Interviewer: What is the target, and where does the binder sit on it?

Designer: It is a bacterial protein of the DUF2508 family. The binder, a 116-residue nanobody, is modelled against a helical surface of tyrosines and leucines bordered by charged residues. All structures and outcomes here are computed rather than measured, with each effect judged from a predicted interface.

Interviewer: The target sequence is: MEELYSIMRDLLEVEYNQESLLRLLRAAEAAYSDEKQEEAKYLANCTKYYLKALQEELQRGINRLDSYIAEEVKKR

The starting nanobody, our first reference, is: EVQLVESGGGLVQPGRSLTLSCAASGFTVSRNVMGWYRQAPGKQRELVAAIALQSTAYADSVKGRFTISRDNAKNSIYLQMNSLRPEDTALYYCAAFVLRSLASYWGQGTQVTVSS

The predicted pose of the binder on its target:
Amino acid sequence: MEELYSIMRDLLEVEYNQESLLRLLRAAEAAYSDEKQEEAKYLANCTKYYLKALQEELQRGINRLDSYIAEEVKKR
Amino acid sequence: EVQLVESGGGLVQPGRSLTLSCAASGFTVSRNVMGWYRQAPGKQRELVAAIALQSTAYADSVKGRFTISRDNAKNSIYLQMNSLRPEDTALYYCAAFVLRSLASYWGQGTQVTVSS
Repeated sequence: MEELYSIMRDLLEVEYNQESLLRLLRAAEAAYSDEKQEEAKYLANCTKYYLKALQEELQRGINRLDSYIAEEVKKR
Repeated sequence: EVQLVESGGGLVQPGRSLTLSCAASGFTVSRNVMGWYRQAPGKQRELVAAIALQSTAYADSVKGRFTISRDNAKNSIYLQMNSLRPEDTALYYCAAFVLRSLASYWGQGTQVTVSS
């Protein structure tokens, strides 16, 4: 039971952090529109690294959930 | 007030190691995108290493030699630089994009010189 709550919390944090990704992307778009090329490149790279980090966190949560489900199936 | 304070640069012989430190104030390093960048004379500034959430990324030229890390208790990031080469000579910057303020911040830079 506590393991399932922990998995859910991890997945919900990924969902919450997607808002941060959108804010990064909008900042990069604003810099591009203002012709601030150095800032736009920096923010695009930050967006890329944050997206990669979120993808890895999501995969970790999915893997934990898969393992939890596999253990519950064994109890049949 | 956001501040980034770098330290640890210096003159070292090829093959030696250095550890760079970046102490942050005014925001939490663990919740933001942090990185190390470097610029050699006459060259463009380039990414060395980045850390966000639980993930790290490195430039190809430093993979296997450099390690970025974060100490949340000290609100700091580090760059462990091993097997240093003359090509690593540059001014190294700590940089942050602070998600709450949507602003980027840069340290003043710390010089690393690798020479015999």

Numbering runs sequentially along each chain, and replacements are always in the binder. With L53->I in CDR2, is predicted binding stronger or weaker?

Designer: Much weaker. L53 rests against the target's Y50, A53, L54 and E57, while the mutant cannot be placed reliably. Isoleucine is just as greasy but branches nearer the backbone, so shape probably matters here.

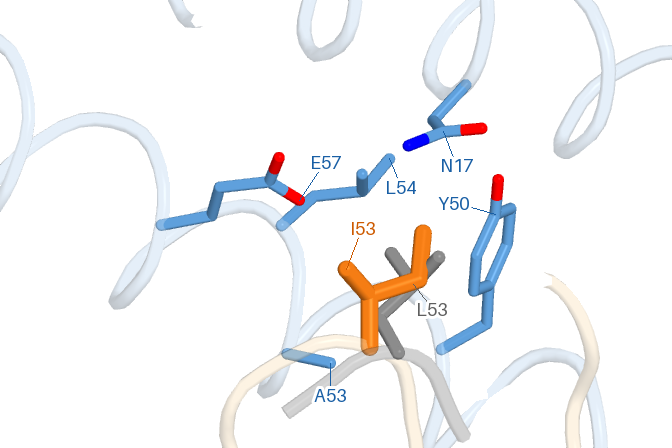
L53->I near target Y50, A53, L54 and E57, with the old side chain gray, the new one orange and target residues blue. Throughout, dashed lines are the polar contacts of just the one model drawn; the description keeps to bonds found in a majority of the models.

Interviewer: Do Q54->R, A96->Y and S104->L together leave binding intact?

Designer: No, they are predicted to impair it severely. In the reference, Q54 hydrogen-bonds to target E57, while CDR3's S104 and the backbone of A96 meet target Y42. The mutant has no dependable pose. Crowding around Y42 is plausible, but no replacement is isolated.

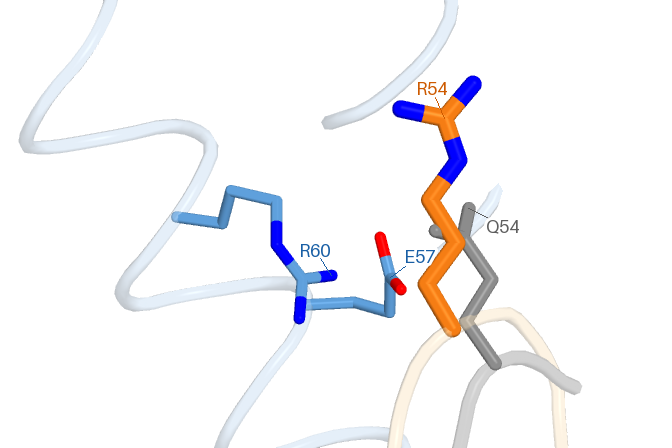
Q54->R beside target E57 and R60.

Interviewer: Is Q54->W affinity-enhancing, affinity-reducing or neutral?

Designer: Strongly affinity-reducing, by prediction. Glutamine bonds to target E57 and lies against R60, whereas tryptophan yields no convincing complex. A bulky ring may suit this charged edge poorly.

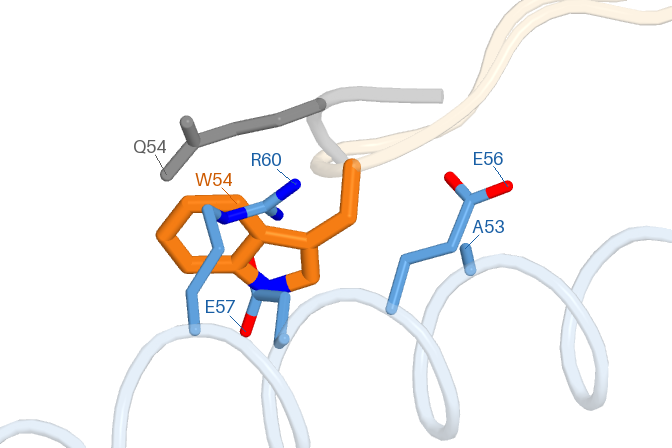
Q54->W laid onto the earlier design's pose, near target E56, E57 and R60.

Interviewer: For Q54->R with T56->V, stronger or weaker?

Designer: Stronger in the model, and this becomes the reference. R54 trades the hydrogen bond to target E57 for a salt bridge, despite the like charge of target R60 nearby. Binder position 56 only grazes target K52 either way. The salt bridge may help, as may valine's preference for an extended backbone, but their shares cannot be separated.

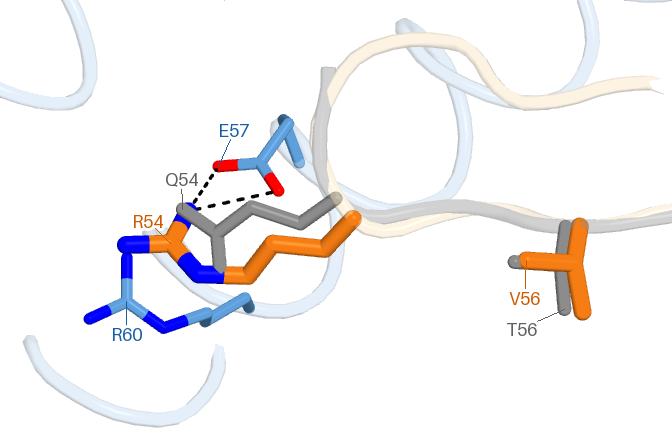
Q54->R and T56->V, with target E57 and R60.

Interviewer: Does binding survive R54->D, S55->R and V56->T?

Designer: No, predicted binding falls sharply, with no trustworthy pose. The reference pairs R54 with target E57, and S55 touches target A53 and hydrogen-bonds to E56. Aspartate could repel E57, and arginine may not fit where serine does.

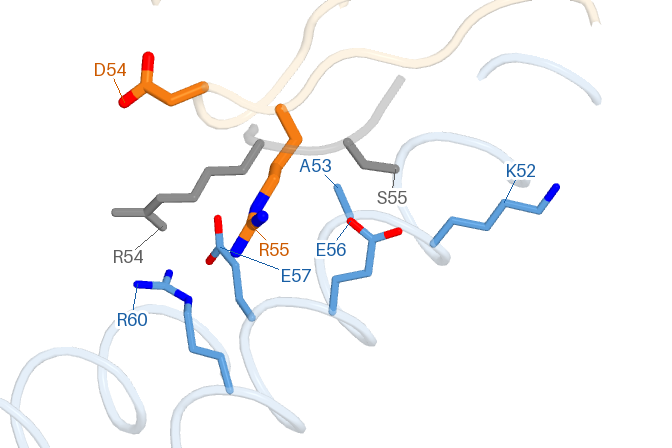
S55->R and R54->D among target K52, A53, E56, E57 and R60.

Interviewer: How would you classify F97->M, in CDR3?

Designer: As affinity-enhancing in the prediction, so it carries forward. Phenylalanine contacts target L24, A27, Y42 and L43; methionine keeps L24 and Y42 and reaches C46. Binder L102 also gains target L24, although A95 loses target Y42 and L99 loses target S20. A flexible side chain may settle more comfortably into this hydrophobic patch than a rigid ring.

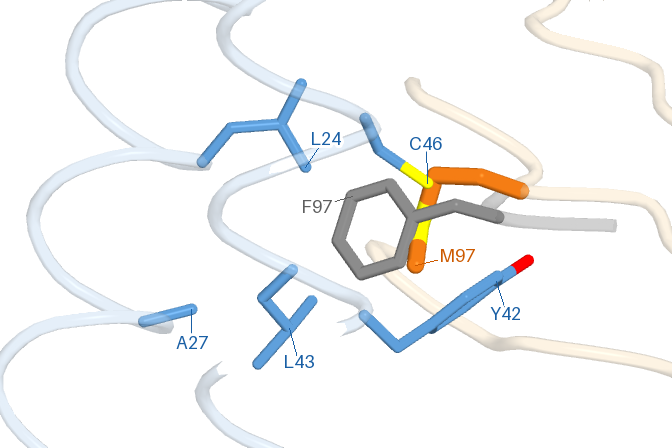
F97->M among target L24, A27, Y42, L43 and C46.

Interviewer: Take L53->I, R54->Q and L102->G. Stronger or weaker?

Designer: Far weaker, as computed. In the reference, L53 lies on target Y50, A53 and E57, R54 pairs with that glutamate, and L102 covers target R23 and L24. No reliable arrangement emerges for the mutant. L53->I is damaging alone in the starting design, so it may contribute here.

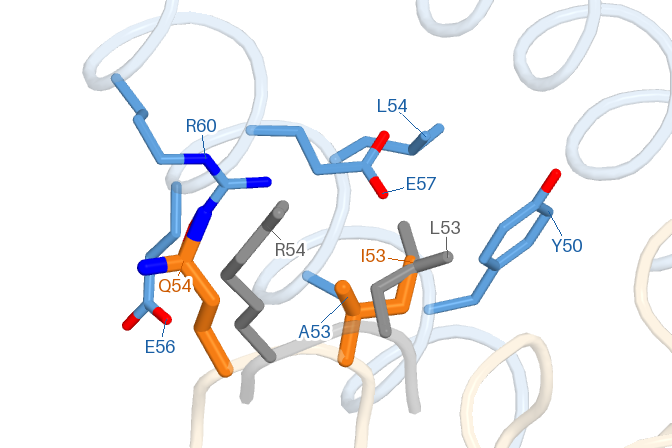
L53->I and R54->Q near target Y50, A53, E57 and R60.

Interviewer: Is binding preserved with A52->V and L102->P?

Designer: No, it is predicted to suffer. V52 presses on target Y49 and Y50, which alanine hardly reaches, and P102 adds target A27 to R23 and L24. However, binder V33 loses target Y50, and V56 loses its backbone hydrogen bond to target K52. The new contacts may come at the price of shifting their neighbours.

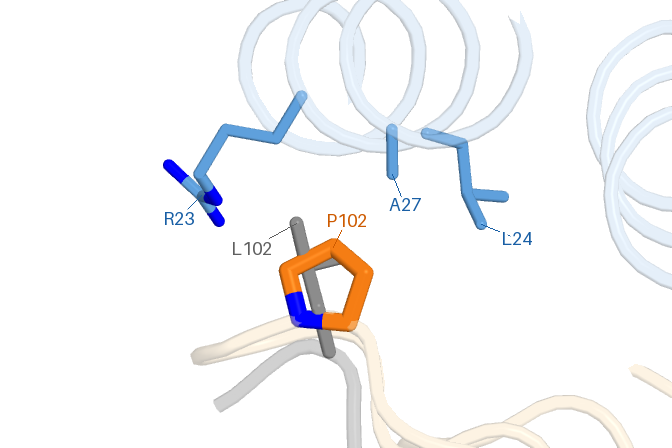
L102->P beside target R23, L24 and A27.

Interviewer: Where does L53->F fall: enhancing, reducing or neutral?

Designer: It greatly reduces modelled affinity. The ring keeps target Y50, A53 and E57 and adds N17 and L54, but binder R54 no longer packs against E57. Those contacts hardly explain so large a drop, though this site again seems particular about shape.

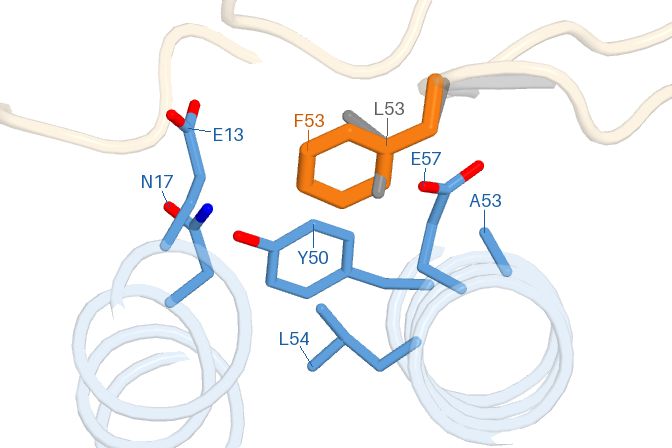
L53->F among target N17, Y50, A53, L54 and E57.

Interviewer: Which word fits L99->Y with S104->T, stronger or weaker?

Designer: Weaker, by a wide predicted margin. L99 touches both L24 and Y50 of the target, and S104 sits against target Y42. The mutant's placement is uncertain. Tyrosine may be too large for leucine's space, though threonine could also contribute.

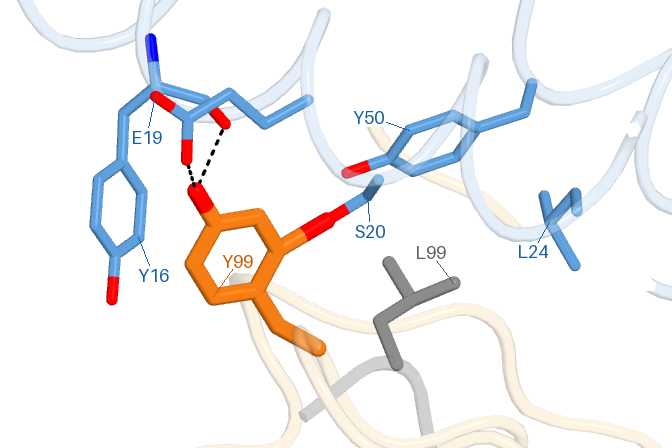
L99->Y near target S20, L24 and Y50.

Interviewer: Does A50->H leave binding intact?

Designer: No, expected binding declines. Both side chains contact target Y49, but the backbone bond from binder V56 to target K52 disappears. Histidine's bulk may nudge CDR2 away from the helix.

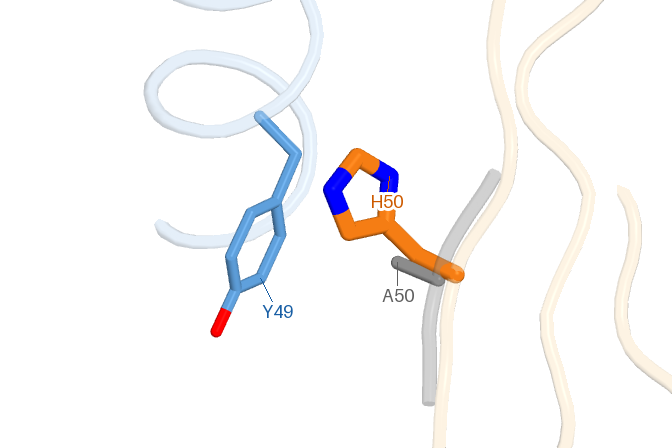
A50->H beside target Y49.

Interviewer: What class does L102->D belong in?

Designer: Heavily affinity-reducing, according to the prediction. Leucine lies across target R23 and L24, and aspartate gives no credible pose. An acid might seem a natural partner for arginine, but this spot probably needs nonpolar contact with the leucine and the arginine's hydrocarbon stem.

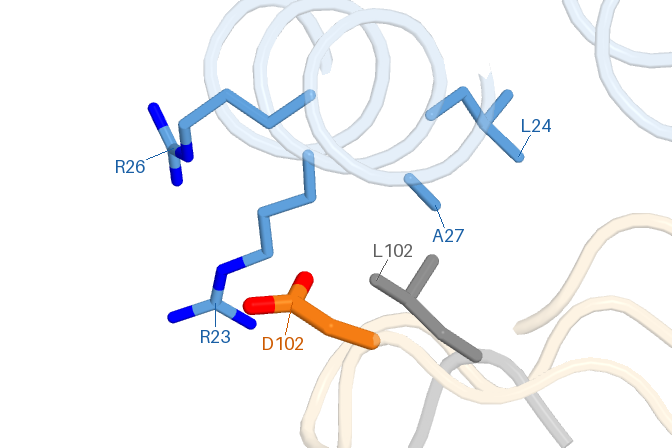
L102->D near target R23, L24, R26 and A27.

Interviewer: With L53->F, R54->K and L102->G, is binding stronger or weaker?

Designer: Predicted to be much weaker, with no well-defined complex. Lysine retains the charge that R54 offers target E57, but glycine removes the side chain covering target R23 and L24. Phenylalanine in place of L53, beside target Y50, is already costly alone.

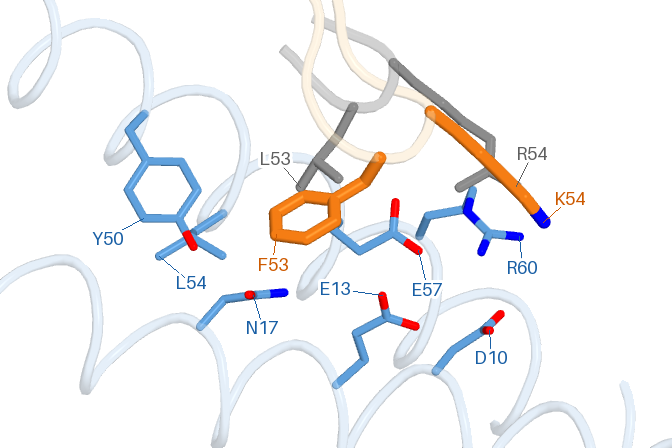
L53->F and R54->K near target N17, Y50, L54, E57 and R60.

Interviewer: Does binding hold up under R54->N, A57->V and L102->I?

Designer: Yes, and it is predicted to improve, making this the reference. N54 hydrogen-bonds to target E57 without putting a positive charge beside R60. V57 keeps target Y49 and adds K52, while I102 still covers target R23 and L24. Binder V33 gains target Y49 and M97 gains target L43, though A96 loses its backbone bond to target Y42. Less repulsion and fuller packing may both help, but the credit belongs to the set.

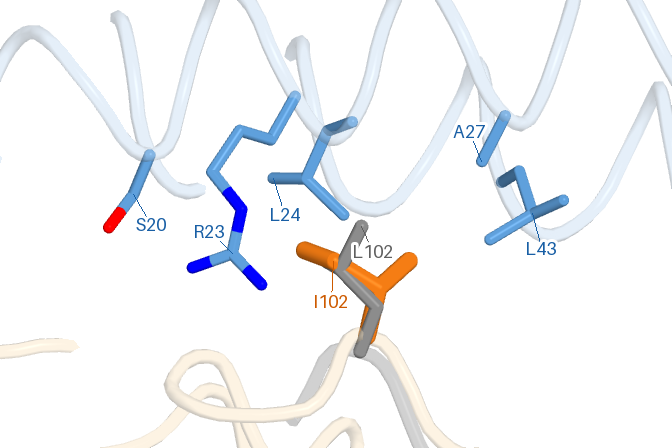
L102->I near target R23, L24 and A27.

Interviewer: Enhancing, reducing or neutral for V33->T with R100->K?

Designer: Sharply reducing for computed affinity, and the pose is unresolved. V33, in CDR1, nestles against target C46, Y49 and Y50, where threonine's hydroxyl may be costly to bury. R100 makes a backbone hydrogen bond with target R23, which lysine could in principle keep, but neither replacement is tested alone.

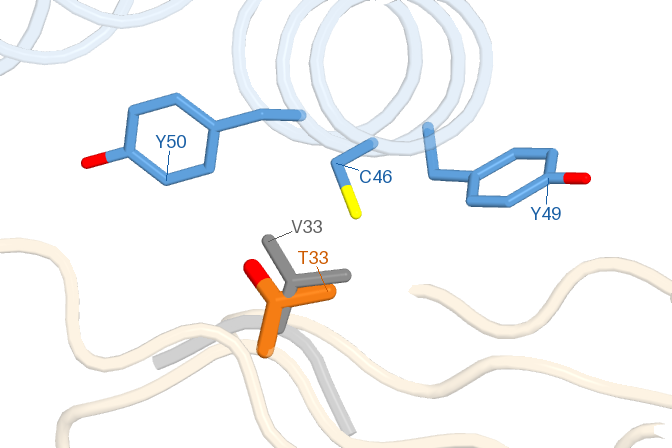
V33->T beside target C46, Y49 and Y50.

Interviewer: And V33->I, I102->F and S104->Y: stronger or weaker?

Designer: Weaker, the model suggests. I33 keeps target C46 and Y50 but loses Y49, F102 stays on target R23 and L24, and Y104 adds target E39 to Y42. Binder L99 and R100 both lose their backbone bonds to target R23, so the added bulk may displace CDR3.

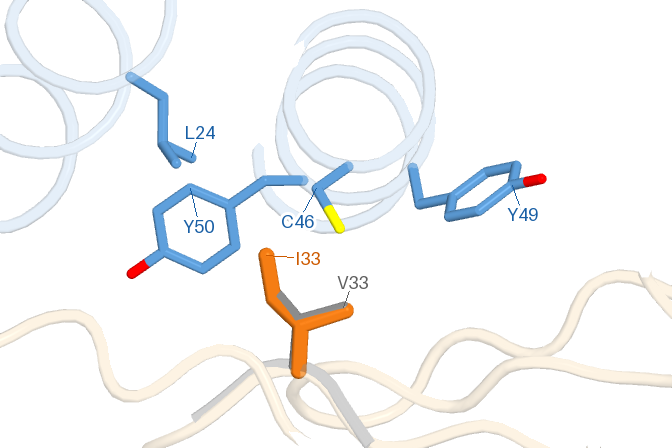
V33->I among target L24, C46, Y49 and Y50.

Interviewer: Do S55->G and L99->M leave binding intact?

Designer: No, predicted binding is badly impaired. M99 keeps leucine's contacts with target S20, R23, L24 and Y50. G55, however, loses serine's hydrogen bonds to target K52 and E56, and binder V56 and V57 also let go of K52. That points toward glycine loosening CDR2, without clearing methionine.

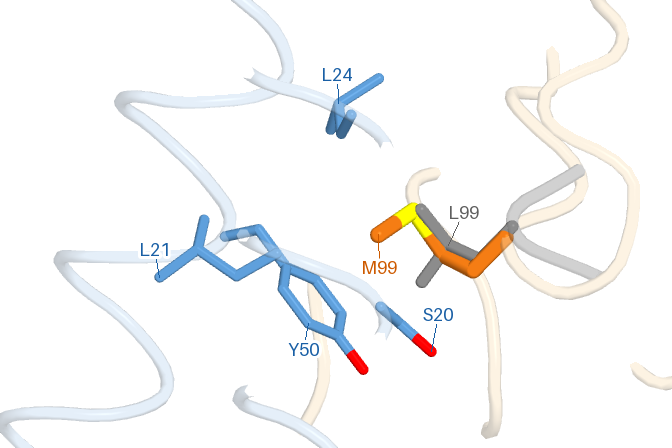
L99->M near target S20, L21, L24 and Y50.

Interviewer: Which design ranks best overall?

Designer: The one carrying Q54->N, T56->V, A57->V, F97->M and L102->I. Its predicted binding is far better than the start's, with moderate confidence in the interface. Its sequence is: EVQLVESGGGLVQPGRSLTLSCAASGFTVSRNVMGWYRQAPGKQRELVAAIALNSVVYADSVKGRFTISRDNAKNSIYLQMNSLRPEDTALYYCAAMVLRSIASYWGQGTQVTVSS

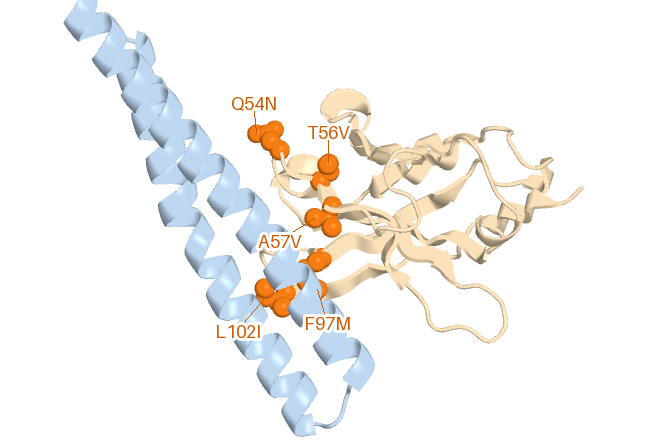
The final complex, with the target pale blue, the binder pale orange and side chains that differ from the start as orange spheres.

Interviewer: So what does this target want from a binder?

Designer: The predictions favor closely fitted, medium-sized nonpolar side chains at the centre. Binder V33 and L53 flank target Y50, M97 lies among target L24, Y42, L43 and C46, and L99 and I102 cover target L24. Binder L47, a small A50 and V57 meet target Y49, while binder Y37, S104 and W106 surround target Y42.

At the rim, they favor compact hydrogen-bonding residues, N54 for target E57 and S55 for target K52 and E56, along with backbone bonds to target K52 and R23. They disfavor isoleucine or phenylalanine at binder position 53, tryptophan at 54, histidine at 50 and aspartate at 102. Glycine at 55 or 102 and threonine at 33 also look risky, though that evidence comes only from combined replacements.